# Side-chain replacements in a minibinder against a DUF1579 domain-containing protein

A phenylalanine, the only aromatic residue at the binding site, lies in a loop among aliphatic and polar neighbours. It belongs to the target, a DUF1579 domain-containing protein from unclassified Acidobacteriota, of which the sequence may represent one domain.

Target sequence: MFSVQSLVILAIFWGQFPASGAAEARAHSWFGTWKLNPAKSTANPDSQVKRTTVKIEPWGEGLKVVYDMVGVRGGVTHMEWTGKFDGMDYPVQGVDFVLTHAYRRTGDRSYEITVKVDGSLAATASVVISPDGRTLTSVTTERNPQGRTLQTTSVYEKQ

Starting minibinder, 63 residues: MSEEERRAEEVFRAARRFVRRLRRSRALTTNAMAFIAWLFLRRRGVDPSRDEVADFVRRVLRE

Predicted complex (target, then binder):
């Protein structure tokens, strides 16, 4: 007959299995600090940005997203966005024009961002977090003035 | 210079300042900036070709 200690050991082992915790981990999978990996991203020889860091954290019922970018010529940009996954436009702070993002959940580890400048659609981004939670991939779709659609892929690594 | 030419020059000066603000943000690609600049110009009664706007934006971005 096993002792009381044997029952405690079994409870500890059960707490290590991911079945009950997997849904909660996916609900928070985009939270963290993410650094752009240029080597895994669409090459852009005209890029004006050397480094990008995105911090995503809970904020009330929604989230706060902070962008820190270093330009190839040494300038810096700091932008902040606070909003909800409700498809509504919320302002991005830190720029000298009207910039809005709207966030919409598309899955347990995915969402879409609609980017508008002065109320005009500038881009959409489809974001997916990898199952291991360590990679954030954003596929951005935009039109150029010649009417062609351009897609770019940005891969971020969790810090 | 004609009144129409003076108005067009003023709109392009405003567009150049706007593109510089967009660039400074680092929040948009060159492609997105060119598309937004094209919309900016059209809203203000200037109808440049899309290639003219793309060239205009590239010139501003090189400054």
């Amino acid at each position: 007959m096993f002792s009381v200690q044997s029952l405690v050991i079994l409870a500890i082992f059960w707490g290590q299995f991911p079945a009950s915790g997997a849904a909660e981990a996916r609900a928070h999978s985009w939270f963290g600090t993410w650094k752009l990996n240029p080597a895994k991203s669409t090459a852009n020889p005209d890029s004006q940005v050397k480094r990008t860091t995105v911090k995503i954290e809970p904020w009330g019922e929604g989230l706060k997203v902070v962008y820190d970018m270093v330009g190839v010529r040494g300038g810096v940009t700091h932008m902040e966005w606070t909003g909800k996954f409700d498809g509504m436009d919320y302002p991005v702070q830190g720029v000298d024009f009207v910039l809005t993002h709207a966030y919409r959940r598309t899955g347990d580890r995915s969402y879409e961002i609609t980017v508008k400048v002065d109320g005009s659609l500038a881009a959409t981004a489809s974001v997916v977090i990898s199952p291991d939670g360590r990679t954030l991939t954003s596929v951005t779709t935009e039109r150029n003035p010649q009417g062609r659609t351009l897609q770019t892929t940005s891969v971020y690594e969790k810090q | 210079m004609s009144e129409e030419e003076r108005r067009a020059e003023e709109v392009f000066r405003a567009a150049r300042r706007f593109v510089r603000r967009l660039r400074r943000s680092r929040a948009l690609t060159t492609n997105a900036m060119a598309f937004i600049a094209w919309l900016f110009l059209r809203r203000r009664g200037v109808d440049p070709s899309r290639d003219e706007v793309a060239d205009f934006v590239r010139r501003v971005l090189r400054e």

All structures and binding effects described here were computed, and confirming them would take experiments.

The binder's first helix lay against target Asp96 and Phe97, and the following loop reached the strand around target Thr77. Its second helix faced target Val117 and Glu142, and its third met target Pro145. Each variant was made from the best design so far, called the current lead, and compared with it.

## Ile36Val

For the Ile36Val variant, binding probably persisted unchanged. In the second helix, isoleucine had touched target Val117 and Ala122, whereas valine reached only Val117. The extra carbon apparently added little, and the starting design remained the lead.

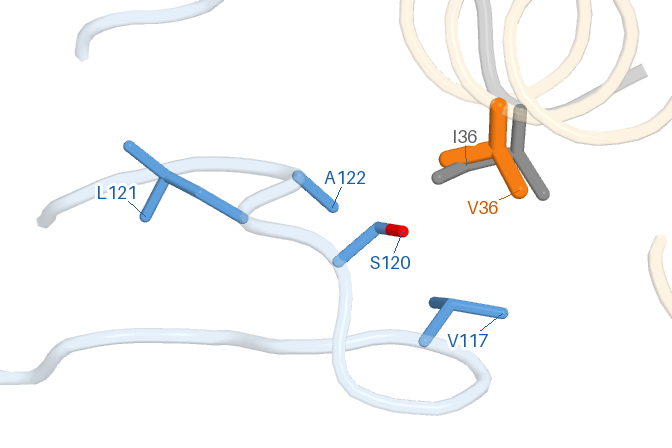
Ile36Val beside target Val117 and Ala122, with the old side chain gray, the new one orange and target residues blue. These views use one predicted model apiece and draw its polar contacts as dashes; a bond that most other predictions lack is treated as absent in the text.

## Arg26Phe, Leu39Ala and Glu63Pro

With Arg26Phe, Leu39Ala and Glu63Pro applied, binding was presumably much reduced, and no reliable complex emerged. Loop residue Arg26 had lain across target Val49 and Met69 while hydrogen bonding to Thr77 and the Val76 backbone. Leu39 only grazed the target, and Glu63 made no lasting contact. Losing arginine's polar groups was the likeliest cause, although it was not isolated.

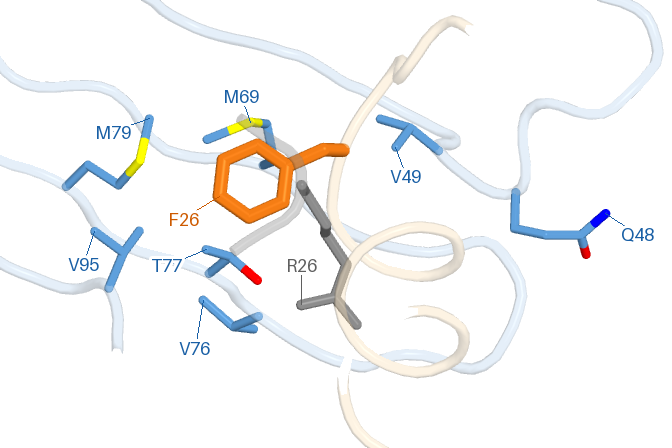
Arg26Phe near target Val49, Met69, Val76 and Thr77.

## Arg21Ile, Ser25Asp and Phe35Ser

Against the current lead, the Arg21Ile, Ser25Asp and Phe35Ser variant lost heavily on predicted affinity and could not be placed with confidence. Arg21 had hydrogen bonded to the target's Asp96 backbone, Ser25 had nestled against target Val95 and Phe97, and Phe35 had covered target Arg143 and Asn144. Removing a positive charge and adding a negative one near that aspartate may have contributed.

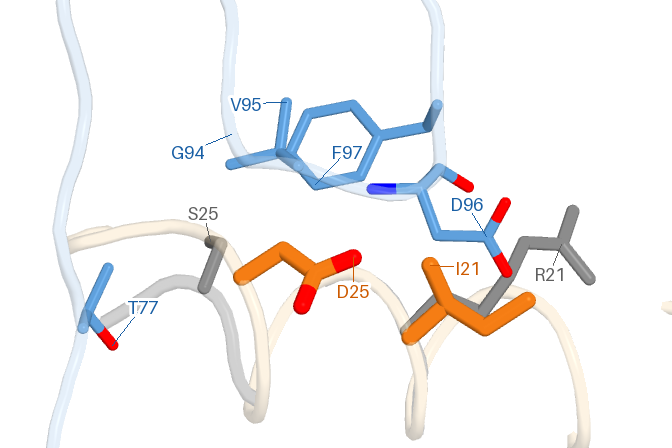
Ser25Asp and Arg21Ile laid onto the earlier pose, near target Thr77, Asp96 and Phe97.

## Phe35Asn

The interface after Phe35Asn was plausibly more stable. Asparagine kept the contact with target Arg143 but gave up Asn144, while neighbouring binder Ile36 gained target Ser120. A small amide may have suited this polar stretch better than a hydrophobic ring. This variant became the lead.

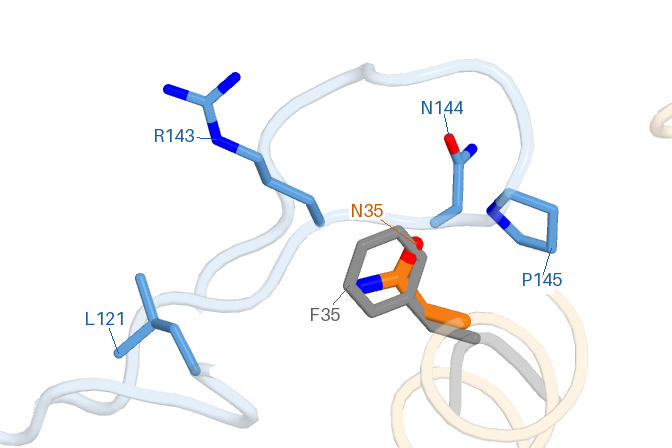
Phe35Asn beside target Arg143 and Asn144.

## Leu22Phe, Leu39Ala and Arg50Glu

Once Leu22Phe, Leu39Ala and Arg50Glu were made, the binder was expected to grip far more loosely than the current lead, with no dependable pose. Leu22 had rested on target Phe97, and Arg50 in the third helix had hydrogen bonded to the target's Pro145 backbone. Crowding at position 22, charge reversal at 50 or poorer helix packing at 39 could each have been responsible.

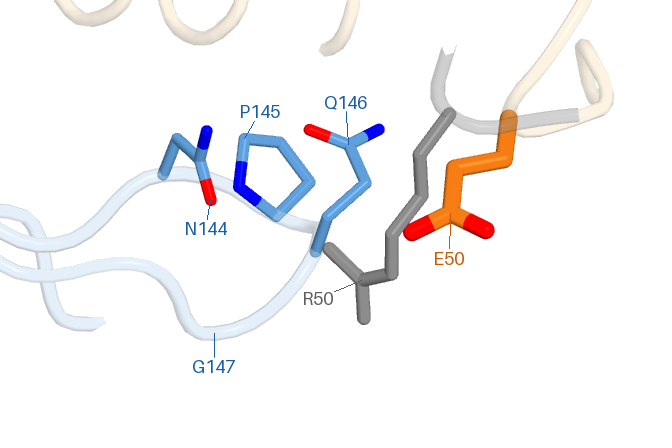
Arg50Glu near target Pro145 and Gln146.

## Asn31Leu, Leu41Ile and Arg43Lys

Asn31Leu, Leu41Ile and Arg43Lys together brought a probable severe impairment, leaving the binding geometry unresolved. All lay in the second helix. Asn31 had hydrogen bonded to target Glu142 and the backbone of Arg143 and Asn144, which leucine's side chain cannot do. Arg43 had bonded to target Ser120, while Leu41 had no regular target partner. The individual effects could not be separated.

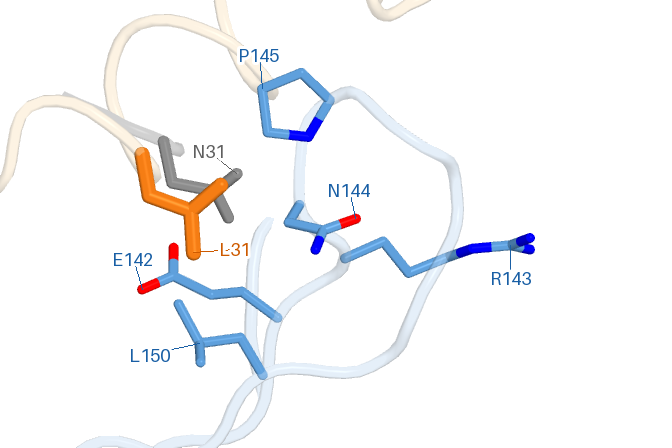
Asn31Leu beside target Glu142, Arg143, Asn144 and Leu150.

## Ile36Val revisited

For Ile36Val on the current lead, binding probably stayed the same. Valine retained target Val117 and Ala122 but lost Ser120, and binder Phe18 gained Val117. Either branched side chain seemed adequate, and isoleucine was kept.

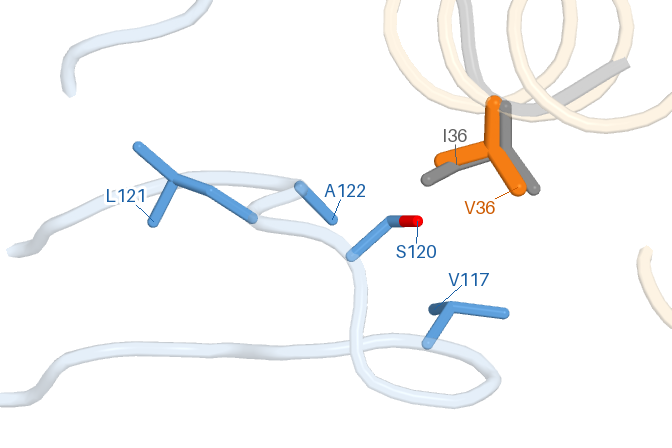
Ile36Val near target Val117, Ser120 and Ala122.

## Arg26Asn, Ala27Ser and Arg50Phe

With Arg26Asn, Ala27Ser and Arg50Phe applied, binding was presumably far weaker. Asparagine only brushed the target, without arginine's hydrogen bonds to Val76 and Thr77, and serine lost alanine's contact with target Met79. Phe50 still touched target Pro145 but no longer bonded to its backbone. The changes suggested a loosened binder loop, without singling out one replacement.

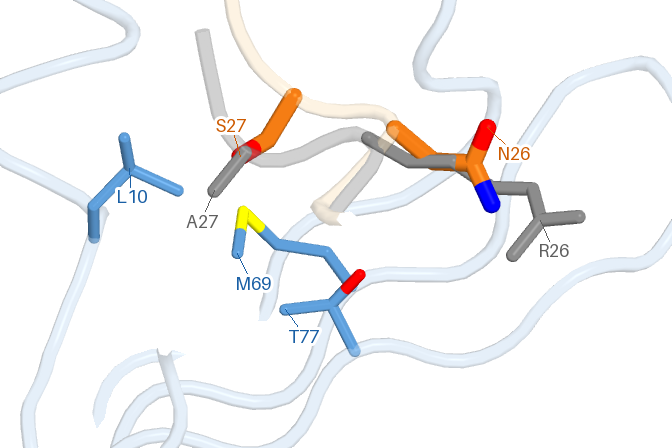
Arg26Asn and Ala27Ser near target Leu10, Met69 and Thr77, with the old binder laid onto the new pose.

## Asn31Met

Against the current lead, the Asn31Met variant lost on predicted affinity. The hydrogen bonds to target Glu142, Arg143 and Asn144 disappeared, leaving only contact with Leu150. Methionine apparently offered too little packing in exchange.

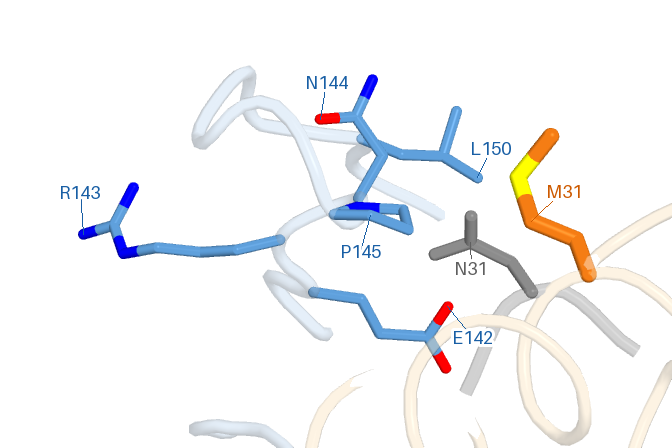
Asn31Met near target Glu142, Asn144 and Leu150.

## Arg23Trp, Leu28Asn and Leu39Met

The interface after Arg23Trp, Leu28Asn and Leu39Met was plausibly much less stable, and no convincing arrangement was found. Arg23 had sat near the like charge of target Arg73, Leu28 against target Val117, and Leu39 at the fringe by target Ser120. An amide would be a poor partner for valine, though the other replacements may have shared the blame.

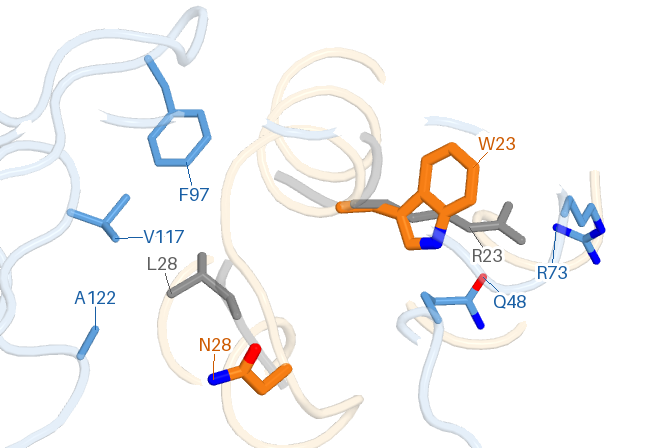
Leu28Asn and Arg23Trp laid onto the earlier pose, near target Gln48, Arg73, Phe97 and Val117.

## Arg43Lys

Once Arg43Lys was made, the binder was expected to grip about as tightly as the current lead. A hydrogen bond to target Ser120 gave way to a salt bridge and backbone hydrogen bond with Asp118, but binder Leu28, Thr29 and Ile36 each lost some packing. Gains and losses seemed to cancel, and the lead was unchanged.

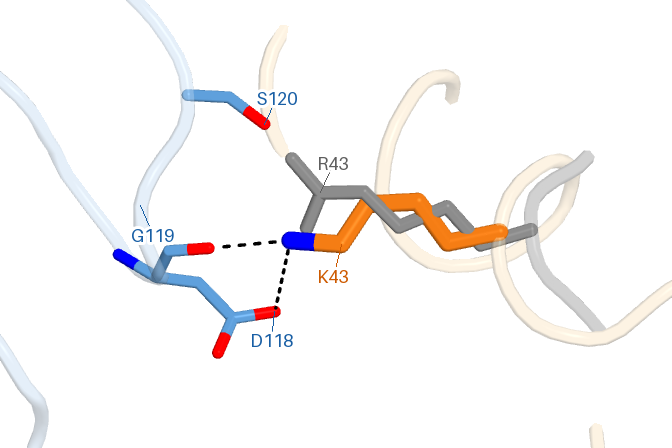
Arg43Lys beside target Asp118 and Ser120.

## Phe18Met

Phe18Met was a probable impairment. The first-helix ring had only skimmed target Phe97, Val117 and Asp118, but methionine held no persistent contact, and binder Ile36 lost target Ser120. Such light contacts did not fully explain the decline.

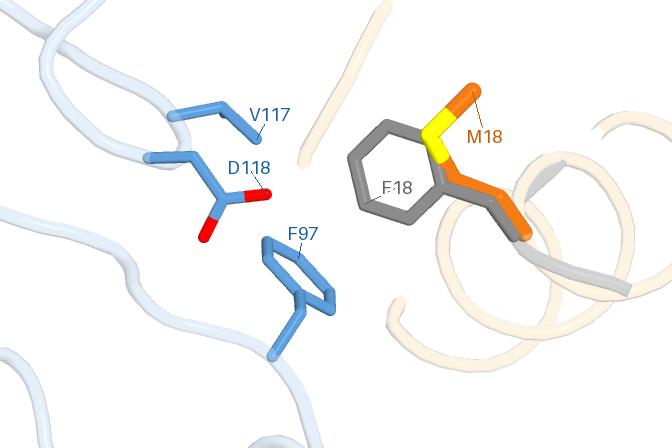
Phe18Met near target Phe97, Val117 and Asp118.

## Leu28Phe

For the Leu28Phe variant, binding probably improved. Leucine had reached only target Val117 from the binder loop, whereas phenylalanine spanned both Val117 and Phe97. Binder Arg44 also gained a salt bridge to target Asp118, although Thr29 lost its hold on target Glu142. Fuller coverage of the hydrophobic patch likely outweighed that loss, and this variant became the lead.

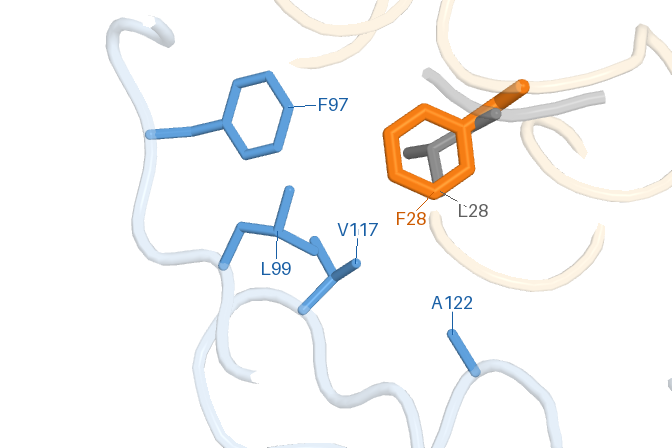
Leu28Phe beside target Phe97, Leu99 and Val117.

## Leu39Gln

With Leu39Gln applied, binding was presumably maintained. Contact with target Ser120 was exchanged for a hydrogen bond to the Leu121 backbone. Binder Arg43 gained a bond to target Ser120, but Asn31 lost those to target Glu142 and Arg143. With no evident net benefit, leucine was retained.

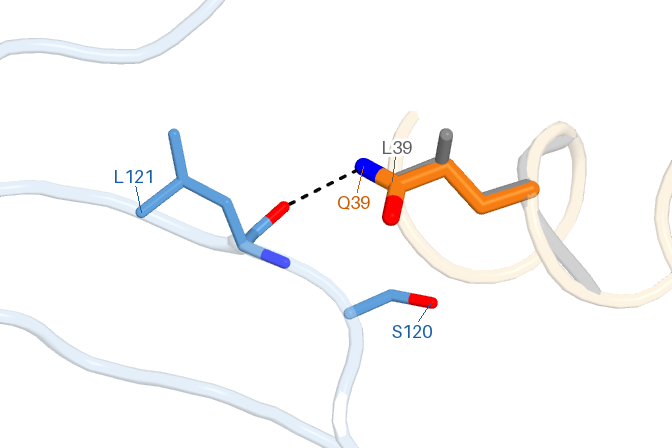
Leu39Gln beside target Ser120 and Leu121.

## Asn31Phe, Arg43Lys and Arg50Trp

Against the current lead, the Asn31Phe, Arg43Lys and Arg50Trp variant won on predicted affinity. Phe31 traded asparagine's hydrogen bonds for broad packing along target Glu142 to Asn144, Thr149 and Leu150, and binder Thr29 recovered its bond to Glu142. Trp50 settled against target Asn144 and Pro145, leaving Gln146. Lys43 kept the bond to the target's Asp118 backbone and swapped the salt bridge for a bond to Ser120.

A flat ring may have covered this surface as methionine could not. Arg43Lys alone had been neutral in an earlier lead, pointing toward the aromatic replacements, but neither was isolated. All three were carried forward.

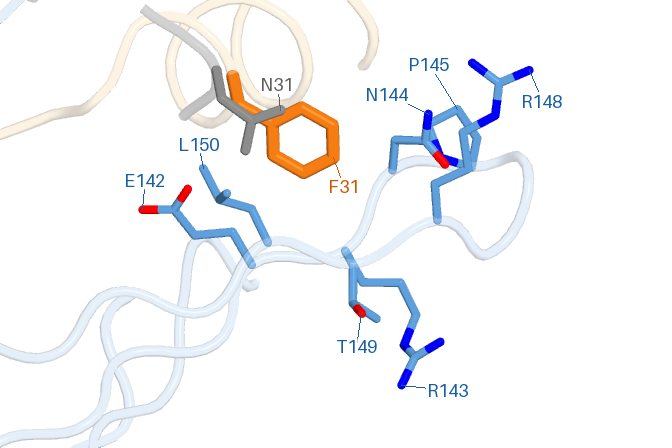
Asn31Phe beside target Glu142, Arg143, Asn144, Thr149 and Leu150.

## Arg23Asp

The interface after Arg23Asp was plausibly far less stable, with no trustworthy pose. Arg23, late in the first helix, had simply leaned on target Gln48, which did not account for so large an effect. Charge reversal near target Asp46 or a disturbed helix end remained possible explanations.

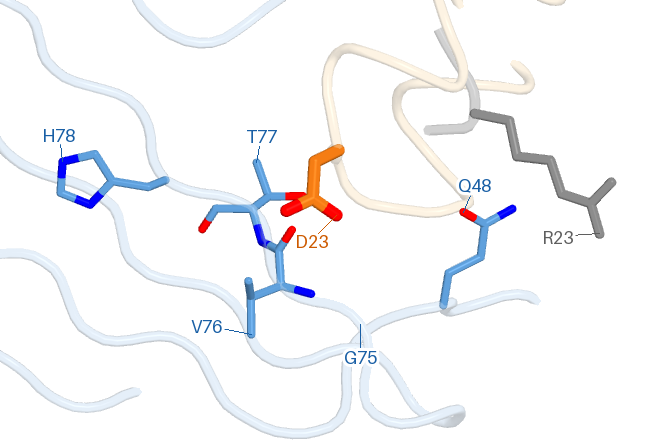
Arg23Asp laid onto the earlier pose, near target Gln48, Val76 and Thr77.

## Arg26Gly

Once Arg26Gly was made, the binder was expected to grip more loosely than the current lead. Glycine scarcely met target Val49 and Met69, and lost both the packing over Gly71 and Gly75 and the hydrogen bonds to Val76 and Thr77. A new salt bridge from binder Lys43 to target Asp118 apparently did not compensate. Arginine's reach and polar tip both seemed useful here.

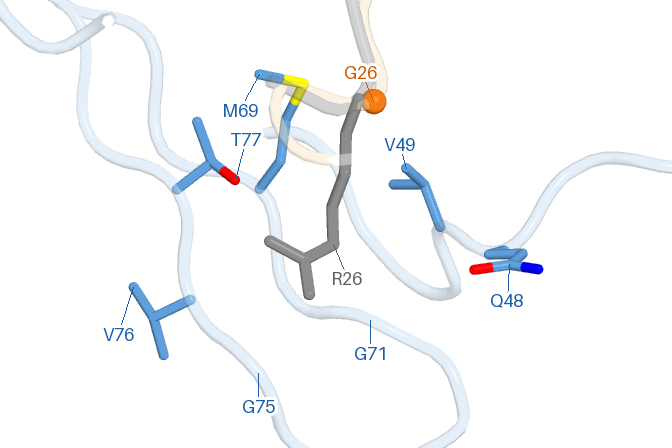
Arg26Gly near target Val49, Gly71, Gly75, Val76 and Thr77.

## The final design and the target's preferences

The best design carried Leu28Phe, Asn31Phe, Phe35Asn, Arg43Lys and Arg50Trp. It was predicted to bind far better than the starting design, through a confidently modelled interface.

Final sequence: MSEEERRAEEVFRAARRFVRRLRRSRAFTTFAMANIAWLFLRKRGVDPSWDEVADFVRRVLRE

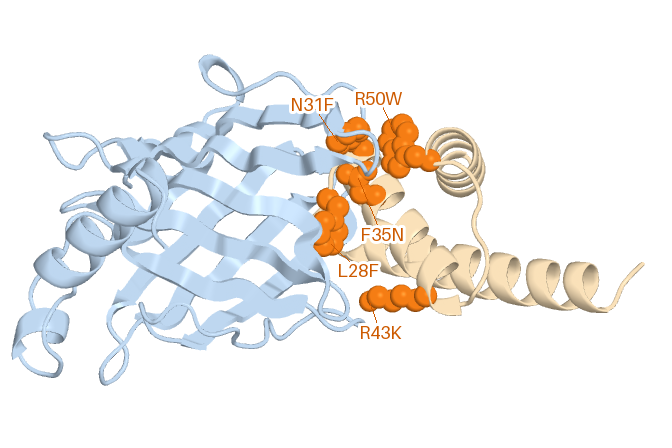
The whole final complex, with the target pale blue, the binder pale orange and side chains that differ from the start as orange spheres.

The predictions favored covering the target's Phe97 and Val117 patch with aromatic binder residues at 18 and 28, alongside Leu22 and either isoleucine or valine at 36. They favored arginine at 26 to reach target Val76 and Thr77, with Arg21 and Arg24 retained beside target Asp96. Along target Glu142 to Pro145, the preferred combination was hydrogen bonding from Thr29 and Asn35 with aromatic rings at 31 and 50, although those rings were favored only as part of a joint change. Position 39 accepted leucine or glutamine, and 43 either arginine or lysine.

The clearest replacements to avoid, each predicted to weaken binding on its own, were aspartate at 23, glycine at 26 and methionine at 18 or 31. Acidic residues at 25 or 50 and an amide at 28 were also suspect, but appeared only alongside other changes.